# Swapping residues in a nanobody against a ChrR-like cupin

The target was a ChrR-like cupin domain-containing protein from Chromobacteriaceae, and the binder was a 115-residue nanobody (VHH).

Target sequence: MAAADIPQALPRPLLPSDHQPEYPDMSTPAPILTASADWHWSPTPYPGVDFTWLRRNPDGGGSALLKLAKGAKLPLHQHPGTEQVFVTAGRLKVGEHVLNKGDHLFIDAHVPHAVEALQSTVYLTLSENDGVELLEPGQAI

Starting nanobody: QLQLVESGGGLVQAGGSMRLSCAASRNIKGYTVGWHRQAPGKQRELVAKIVRDITDYADSVKGRFTISRDNTKNTVYLQMNSLKVEDTAVYYCAANLFLSSKDYWGQGTQVTVSS

In silico complex, binder last:
Amino acid sequence: MAAADIPQALPRPLLPSDHQPEYPDMSTPAPILTASADWHWSPTPYPGVDFTWLRRNPDGGGSALLKLAKGAKLPLHQHPGTEQVFVTAGRLKVGEHVLNKGDHLFIDAHVPHAVEALQSTVYLTLSENDGVELLEPGQAI
Amino acid sequence: QLQLVESGGGLVQAGGSMRLSCAASRNIKGYTVGWHRQAPGKQRELVAKIVRDITDYADSVKGRFTISRDNTKNTVYLQMNSLKVEDTAVYYCAANLFLSSKDYWGQGTQVTVSS
Repeated sequence: MAAADIPQALPRPLLPSDHQPEYPDMSTPAPILTASADWHWSPTPYPGVDFTWLRRNPDGGGSALLKLAKGAKLPLHQHPGTEQVFVTAGRLKVGEHVLNKGDHLFIDAHVPHAVEALQSTVYLTLSENDGVELLEPGQAI
Repeated sequence: QLQLVESGGGLVQAGGSMRLSCAASRNIKGYTVGWHRQAPGKQRELVAKIVRDITDYADSVKGRFTISRDNTKNTVYLQMNSLKVEDTAVYYCAANLFLSSKDYWGQGTQVTVSS
């Protein structure tokens, strides 16, 4: 079930799982809690890589956790917007940088990087805009 | 952008079979593709999804429906067997690129199961 989009059409009769609470609550805006007990890990096209959304921004991007088994990889890619990486557990190589728990990496738009988990790793990604461009042919599933 | 077009819907008797197709306008590697359905007066529900070689199904259709993908044709299929009147709905194909907040939806195809 996906969120909807008021000045943007597609939200509703055209779009199925989006949703009528689908039109945003008319009440005063409030914080939205995503408790860790409610995380739902989804598979990705990449073996050993699972993810869960924490927040999907209506206009693109958002925040997600990625869970990588030791040795799991994301291929060389770049994004149309900025990305921030914060390691909550494990040890992660992002491009030429090795991040331990508590390390943060800012990646500007269009900067190529690949990802490899040097240990079983969980990290938070914050992305400005939607999109990914794979830079090595054949790396998508 | 990515466009999805469903086909294969129509009228079928209970106990029958039907295969839906979802043709994508471009390569769908990297996408999670799913079939959703919406019966009159009900909320839309996920029926089946596929990412890479992993499939998942709603309990109400397990054992009767099969989702599959042909990447050479950029097409995802939903084989529906042992159809029940309760399966009557508009069926929608949806795709979501990994870590994209944007979902792509087809226009839907009607499936009507008569008793």

The starting design sat on the target mainly through two loops, CDR2 and CDR3. With residues numbered sequentially along each chain rather than by an antibody scheme, CDR2 placed Val51, Arg52 and Ile54 against the target's proline-rich loop from Pro43 to Pro47. In CDR3, Phe98 and Leu99 shared a hydrophobic surface that included the target's Phe51 and Leu66, while Ser100, Ser101 and Lys102 made hydrogen bonds around its Arg56 and Asp130.

Every structure and effect here was computed rather than measured, with effects judged by comparing predicted interfaces. Each candidate carried two swaps and was compared with the parent sequence, meaning the best design up to that point.

Candidate 1 combined V51I and K102L. Val51 had rested on the target's Pro43, Thr44 and Pro45, and the Lys102 backbone had hydrogen-bonded to its Asp130. The variant showed poorer predicted binding and was dropped. The model could not place it reliably, so there were no new contacts to explain the loss or single out either swap.

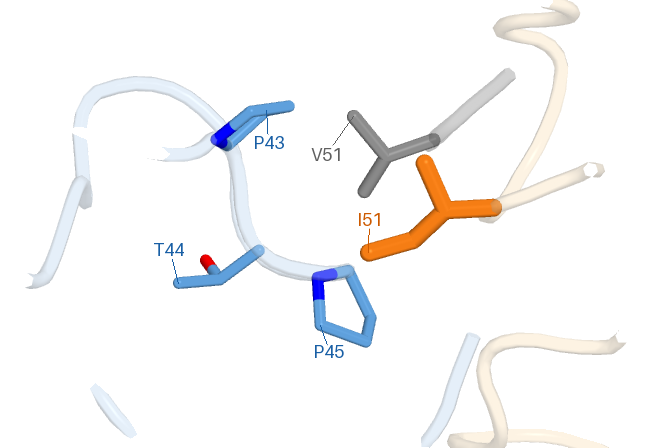
V51I beside target Pro43, Thr44 and Pro45, with the old side chain gray, the new one orange and target residues blue. Each close-up shows one of several predicted models, with close polar atoms joined by dashes; the text goes by what most predictions agree on, which may be fewer bonds.

Candidate 2 paired R52Y with S100G. Arg52 had lain against the target's Pro45 and Pro47, and the Ser100 backbone had bonded to its Arg56. If these swaps went ahead, the parent sequence was expected to be much the better binder. No dependable pose emerged. Tyrosine may have fitted the prolines less well than flexible arginine, or glycine may have loosened CDR3.

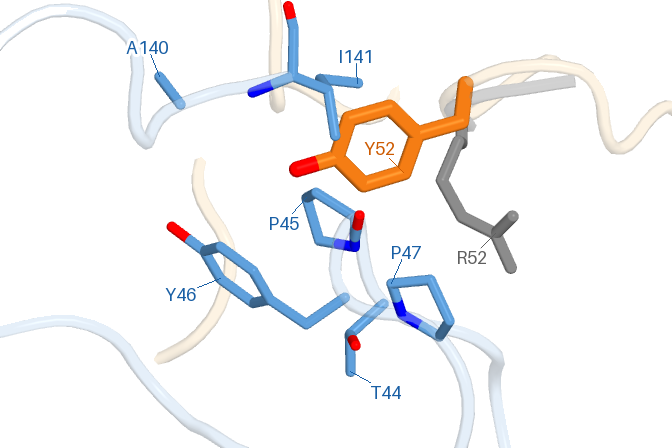
R52Y near target Thr44 to Pro47, with the variant laid onto the earlier design's pose.

Candidate 3 carried G30V in CDR1 and R52I in CDR2. Gly30 had only grazed the target's Pro45, while Arg52 had covered that proline and Pro47. Following these swaps, predicted binding was greatly reduced. The pose was again uncertain, but a second large loss involving Arg52 suggested that hydrophobic bulk could not stand in for its long, charged side chain.

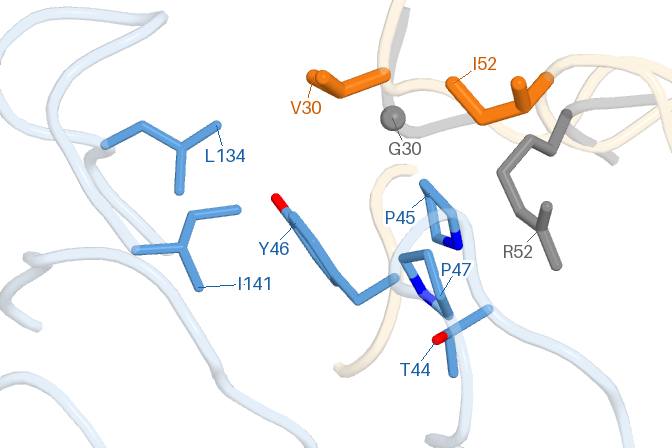
R52I and G30V with target Thr44 to Pro47 and Leu134.

Candidate 4 introduced L99I and S101Q. Leu99 had nestled against the target's Phe51, Trp53 and Leu66, and Ser101 had hydrogen-bonded with its Arg56, Gly61 and Asp130. The model said the pair weakened the interface. Without a trustworthy pose, the cause remained a guess: isoleucine branches closer to the backbone than leucine, and glutamine needs more room than serine.

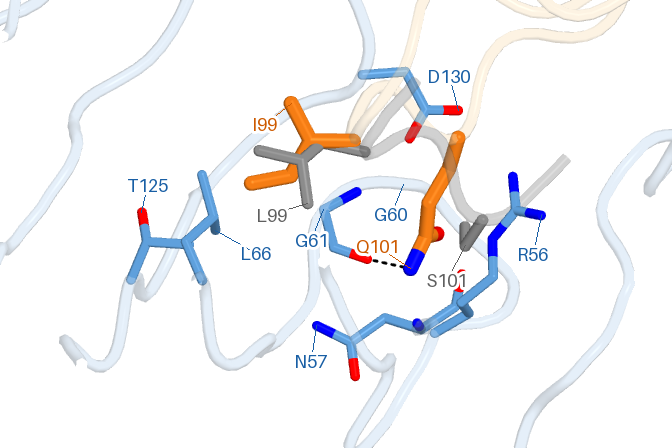
S101Q and L99I among target Arg56, Gly61, Leu66 and Asp130.

Candidate 5 made the swaps S101N and K102S. Both old residues had bonded to the target's Asp130, and Ser101 also to its Arg56 and Gly61. When these were introduced into the parent sequence, predicted binding held about steady, and they were not kept. In a shifted pose, Asn101 bonded to target Arg56, Asn57, Gly61 and Asp130, while Ser102 engaged Asp130 through both backbone and side chain. One polar network had apparently replaced another of similar worth.

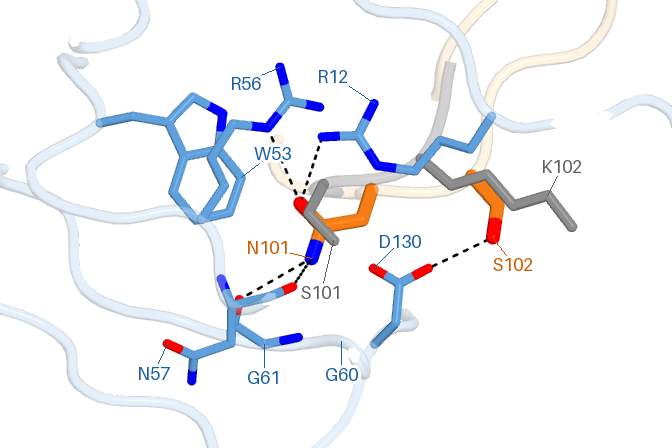
S101N and K102S with target Arg56, Asn57, Gly61 and Asp130.

Candidate 6 brought in two aromatic rings, L99F and S100Y. Leu99 had touched the target's Phe51, Trp53 and Leu66, and the Ser100 backbone its Arg56. The variant showed essentially unchanged binding in the model, so the parent sequence stayed. The nanobody sat differently, with Phe99 keeping leucine's partners and adding target Ala64. Tyr100 leaned on target Trp53 and made a backbone bond with Gly131. The extra bulk seemed to be accommodated without any net benefit.

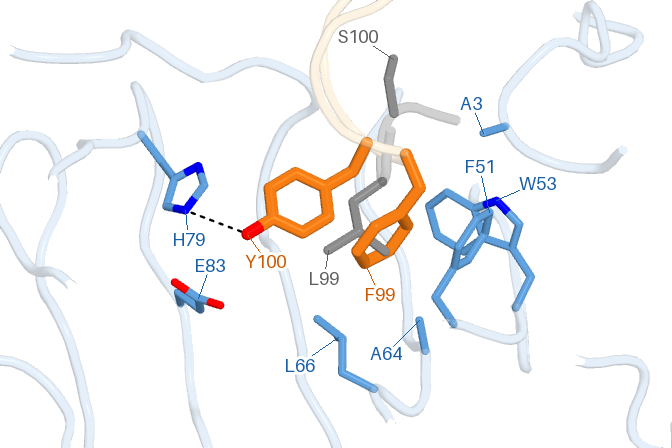
L99F and S100Y with target Phe51, Trp53, Ala64 and Leu66.

Candidate 7 combined S100Q and S101D. Both serines had bonded through their backbones to the target's Arg56, and Ser101 had also engaged its Gly61 and Asp130. If this pair went ahead, the parent sequence was predicted to remain the better binder. The variant could not be placed with confidence, though repulsion between the new aspartate and target Asp130 was a plausible cause.

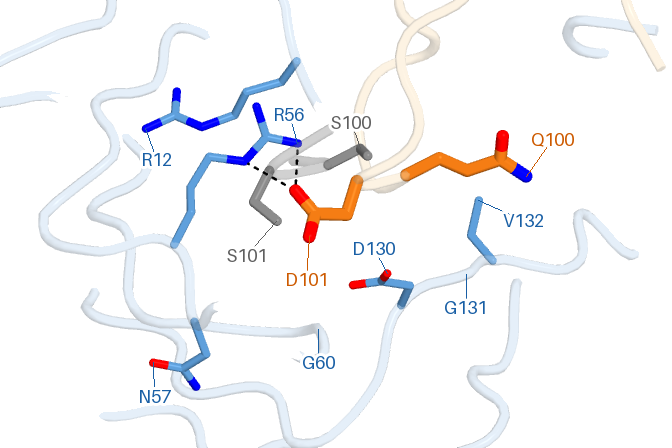
S101D and S100Q near target Arg56, Asp130 and Gly131.

Candidate 8 paired G30D with L97Q. Gly30 had brushed the target's Pro45, and Leu97 had rested on its Val132. Following these swaps, predicted binding was enhanced, and this candidate became the parent sequence. The pose shifted, and Asp30 hydrogen-bonded to target Tyr46 while lying against that ring and Leu134. Gln97 only skimmed target Val132 and Leu134. A carboxylate suits a tyrosine hydroxyl, which made the new bond a likely contributor, although neither swap was tested alone.

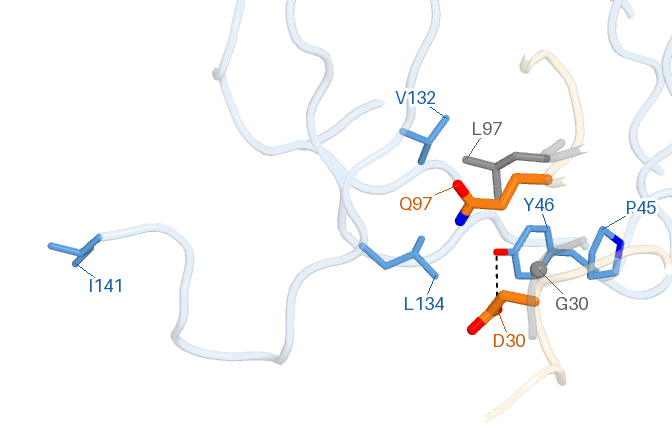
G30D and L97Q with target Pro45, Tyr46, Val132 and Leu134.

Candidate 9 added D56F and N96I to the new parent sequence. The nanobody's Asp56 had made no consistent contact, and Asn96 had touched the target's Leu15. The model said these swaps weakened the interface. The pose moved, and neither new residue settled against the target. Losing the Leu15 contact may have mattered, and the added hydrophobic surface had found nothing on the target to cover.

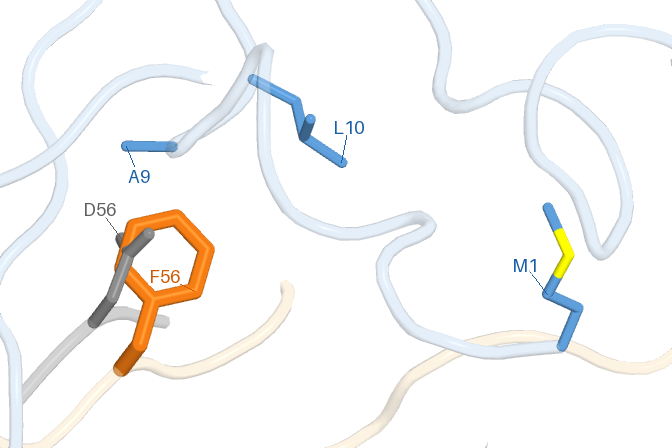
D56F with target Met1, Ala9 and Leu10.

Candidate 10 carried D56L and F98S. Asp56 had lacked a regular partner, whereas Phe98 had sat among the target's Thr44, Tyr46, Phe51 and Leu74. When the pair was introduced, predicted binding declined sharply. Leu56 found no lasting contact, and Ser98 kept only Thr44. As the pose shifted, Leu99 traded target Trp53 for Leu74, Ser100 gained target Gly131, and Ser101 lost its backbone bond to target Asp130. Serine was probably too small and polar to fill the space the ring had left.

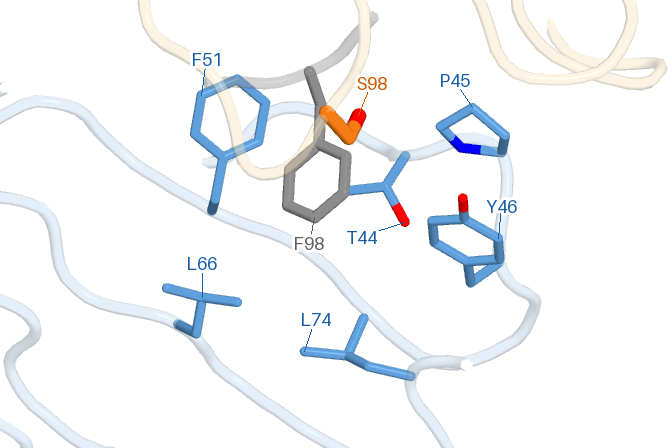
F98S among target Thr44, Tyr46, Phe51 and Leu74.

Candidate 11 made the swaps K49V and R52S. Lys49 had no stable contact in the parent sequence, while Arg52 had bonded to the target's Thr44 backbone and stretched along Pro45, Tyr46 and Pro47. The variant showed poorer modelled binding. In a shifted pose Val49 reached target Pro13, but Ser52 hardly met the proline-rich loop. Asp30 also lost its bond to target Tyr46 and its contact with Leu134, hinting that the arginine helped hold CDR1 in position too.

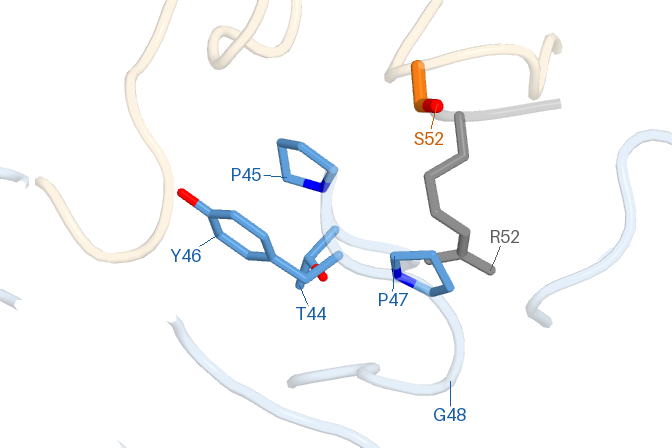
R52S beside the target loop from Thr44 to Gly48.

Candidate 12 combined D30Y and L99F. Asp30 had bonded to the target's Tyr46 and touched its Leu134, and Leu99 had met its Phe51, Trp53 and Leu66. If these swaps went ahead, the parent sequence was expected to be the better binder. With the pose shifted, Tyr30 lay on target Pro45 and Tyr46 without the hydrogen bond, Phe99 kept only Leu66, and Phe98 lost target Leu74. L99F had been tolerated in candidate 6, which cast suspicion on D30Y, though the setting there was different.

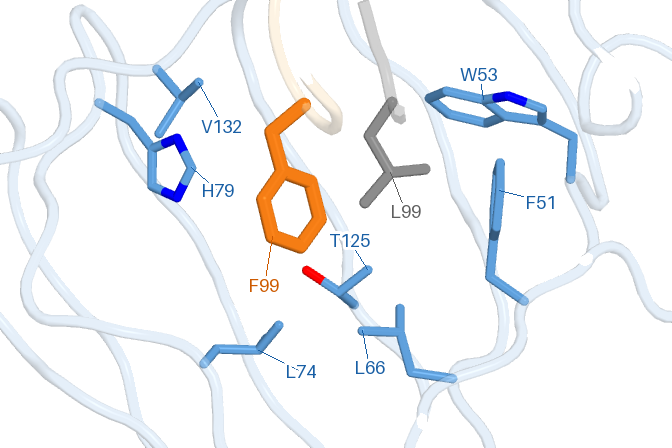
L99F with target Phe51, Trp53, Leu66 and Leu74.

Candidate 13 introduced S101G and D103N. Ser101 had bonded to the target's Asp130 through backbone and side chain, and Asp103 had no regular partner. Following these swaps, predicted binding was enhanced, and both passed into the parent sequence. Their own contacts explained little, since Gly101 just grazed target Arg56 and Asp130, and Asn103 target Ala9. The nanobody had, however, taken a different pose. Leu99 now lay among the target's Tyr46, Leu74, Pro75, His77 and Val132, and Lys49 formed a salt bridge with its Asp5. Glycine's backbone freedom, the removal of a negative charge, or both may have allowed this.

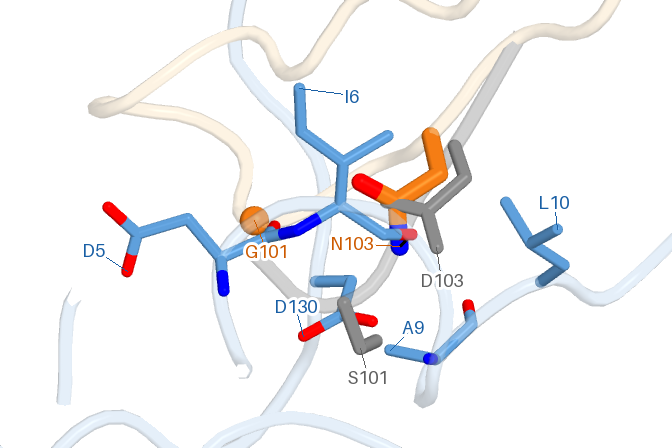
S101G and D103N near target Asp5, Ala9 and Asp130, with the old binder laid onto the new pose.

Candidate 14 paired V51I with L99Y. Val51 had covered the target's Pro43 to Pro45, and Leu99 had occupied its site around target Leu74, His77 and Val132. The model said the swaps greatly weakened the interface. Ile51 kept valine's partners, but the pose shifted and Tyr99 lay on target Phe51 and Leu66. Phe98 left target Thr44 and Pro45 for the site leucine had vacated. The larger, more polar tyrosine seemed the likelier cause, although V51I had also figured in an earlier loss.

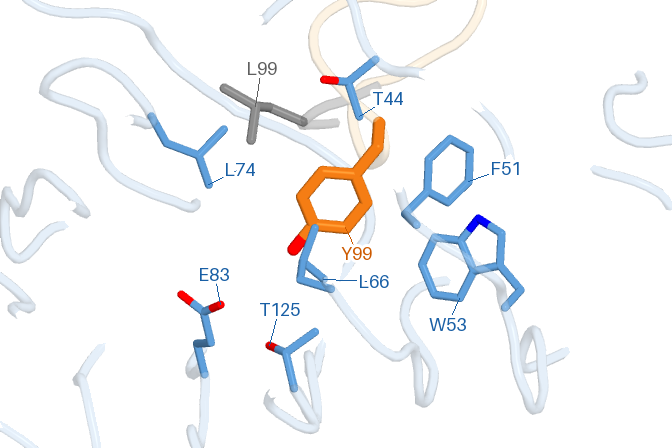
L99Y among target Phe51, Trp53, Leu66 and Leu74.

Candidate 15 carried D30Y and the reversion N103D. Asp30 had bonded to the target's Tyr46 and touched its Leu134, while Asn103 had lightly met its Ala9. When these entered the parent sequence, computed binding declined. In a shifted pose Tyr30 rested on target Pro45, Tyr46 and Leu134, and Asp103 made no lasting contact. As in candidate 12, ring packing apparently failed to replace the hydrogen bond, though the restored charge at position 103 could have contributed.

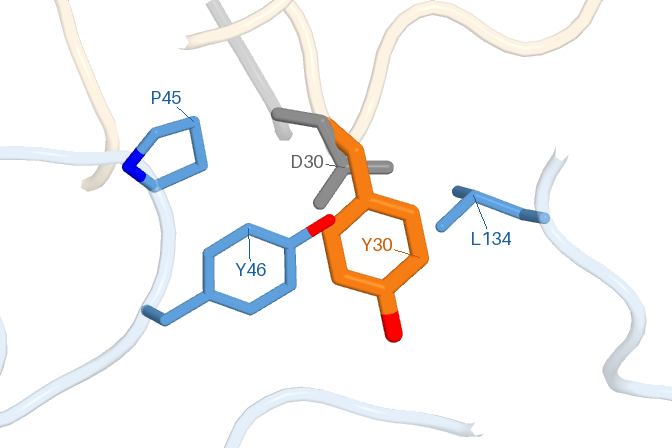
D30Y beside target Pro45, Tyr46 and Leu134.

Candidate 16 made the swaps R52L and A95M. Arg52 had held the target's Thr44 backbone and lain along Pro45 to Pro47, and Ala95 had no consistent contact. The variant showed far poorer predicted binding. It docked differently, with Leu52 on target Trp53 and Met95 still lacking a partner. Leucine's side chain cannot donate a hydrogen bond, which may have loosened the hold on the loop, though an indirect effect of methionine remained possible.

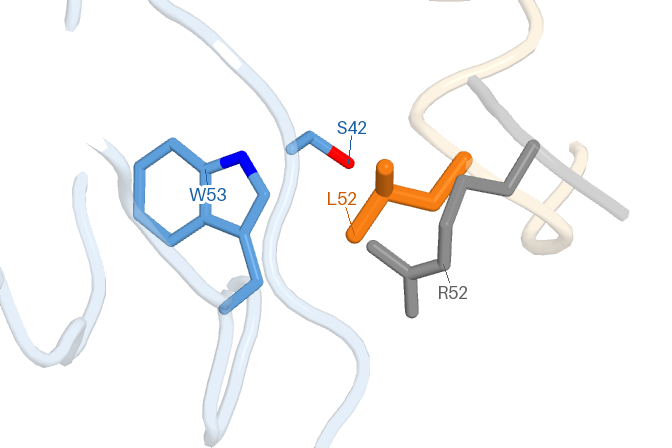
R52L with target Ser42 and Trp53, the old binder laid onto the new pose.

Candidate 17 combined N96L and F98R. Asn96 had skimmed the target's Asp5 and Ile6, and Phe98 had fitted against its Thr44, Pro45, Tyr46, Phe51 and Leu66. If these swaps went ahead, the parent sequence was predicted to be by far the better binder. No reliable pose was found. A charged side chain probably suited this largely hydrophobic site poorly, in keeping with the loss that accompanied serine there.

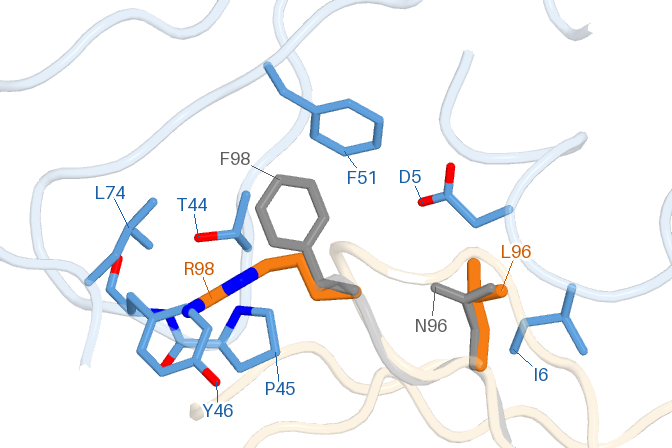
F98R and N96L near target Asp5, Ile6, Tyr46 and Phe51, with the variant laid onto the earlier design's pose.

The best design overall was candidate 13, which carried G30D, L97Q, S101G and D103N. It was predicted to bind far better than the starting design, and its interface was modelled with confidence.

Final nanobody: QLQLVESGGGLVQAGGSMRLSCAASRNIKDYTVGWHRQAPGKQRELVAKIVRDITDYADSVKGRFTISRDNTKNTVYLQMNSLKVEDTAVYYCAANQFLSGKNYWGQGTQVTVSS

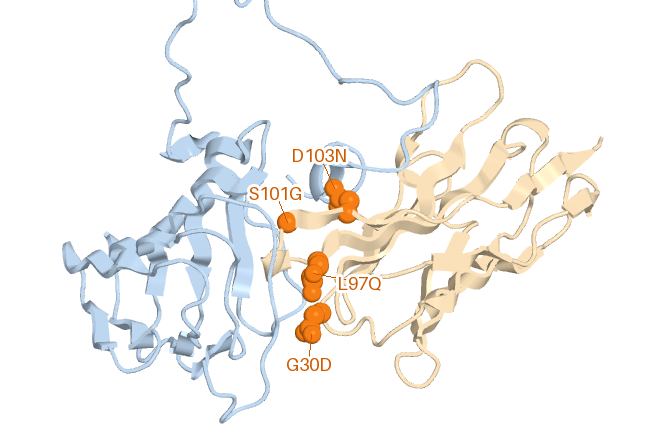
The whole final complex, with the target pale blue, the binder pale orange and the side chains that differ from the start as orange spheres.

The predictions favored a binder that gripped the target's Pro43 to Pro47 loop and filled the hydrophobic surface beside it. On the nanobody, that meant Val51 and Ile54 against the prolines, a long hydrogen-bond donor in Arg52, and a small acceptor in Asp30 facing target Tyr46. Phe98 supplied an aromatic ring between the loop and target Phe51 and Leu66, while Leu99 supplied a medium-sized aliphatic group toward target Leu74 and Val132. Around this core, Lys49 paired with target Asp5, the Ser100 backbone bonded to target Gly131, and Gly101 with neutral Asn103 accompanied the preferred pose.

The predictions went against every candidate that replaced Arg52, put a polar or charged residue at position 98, or placed tyrosine at position 30 or 99. Added hydrophobic bulk at nanobody positions 56, 95 and 96 also appeared only in weaker predicted binders. Because swaps always came in pairs, the firmest lessons were those that recurred with different partners, above all keeping Arg52 and Phe98.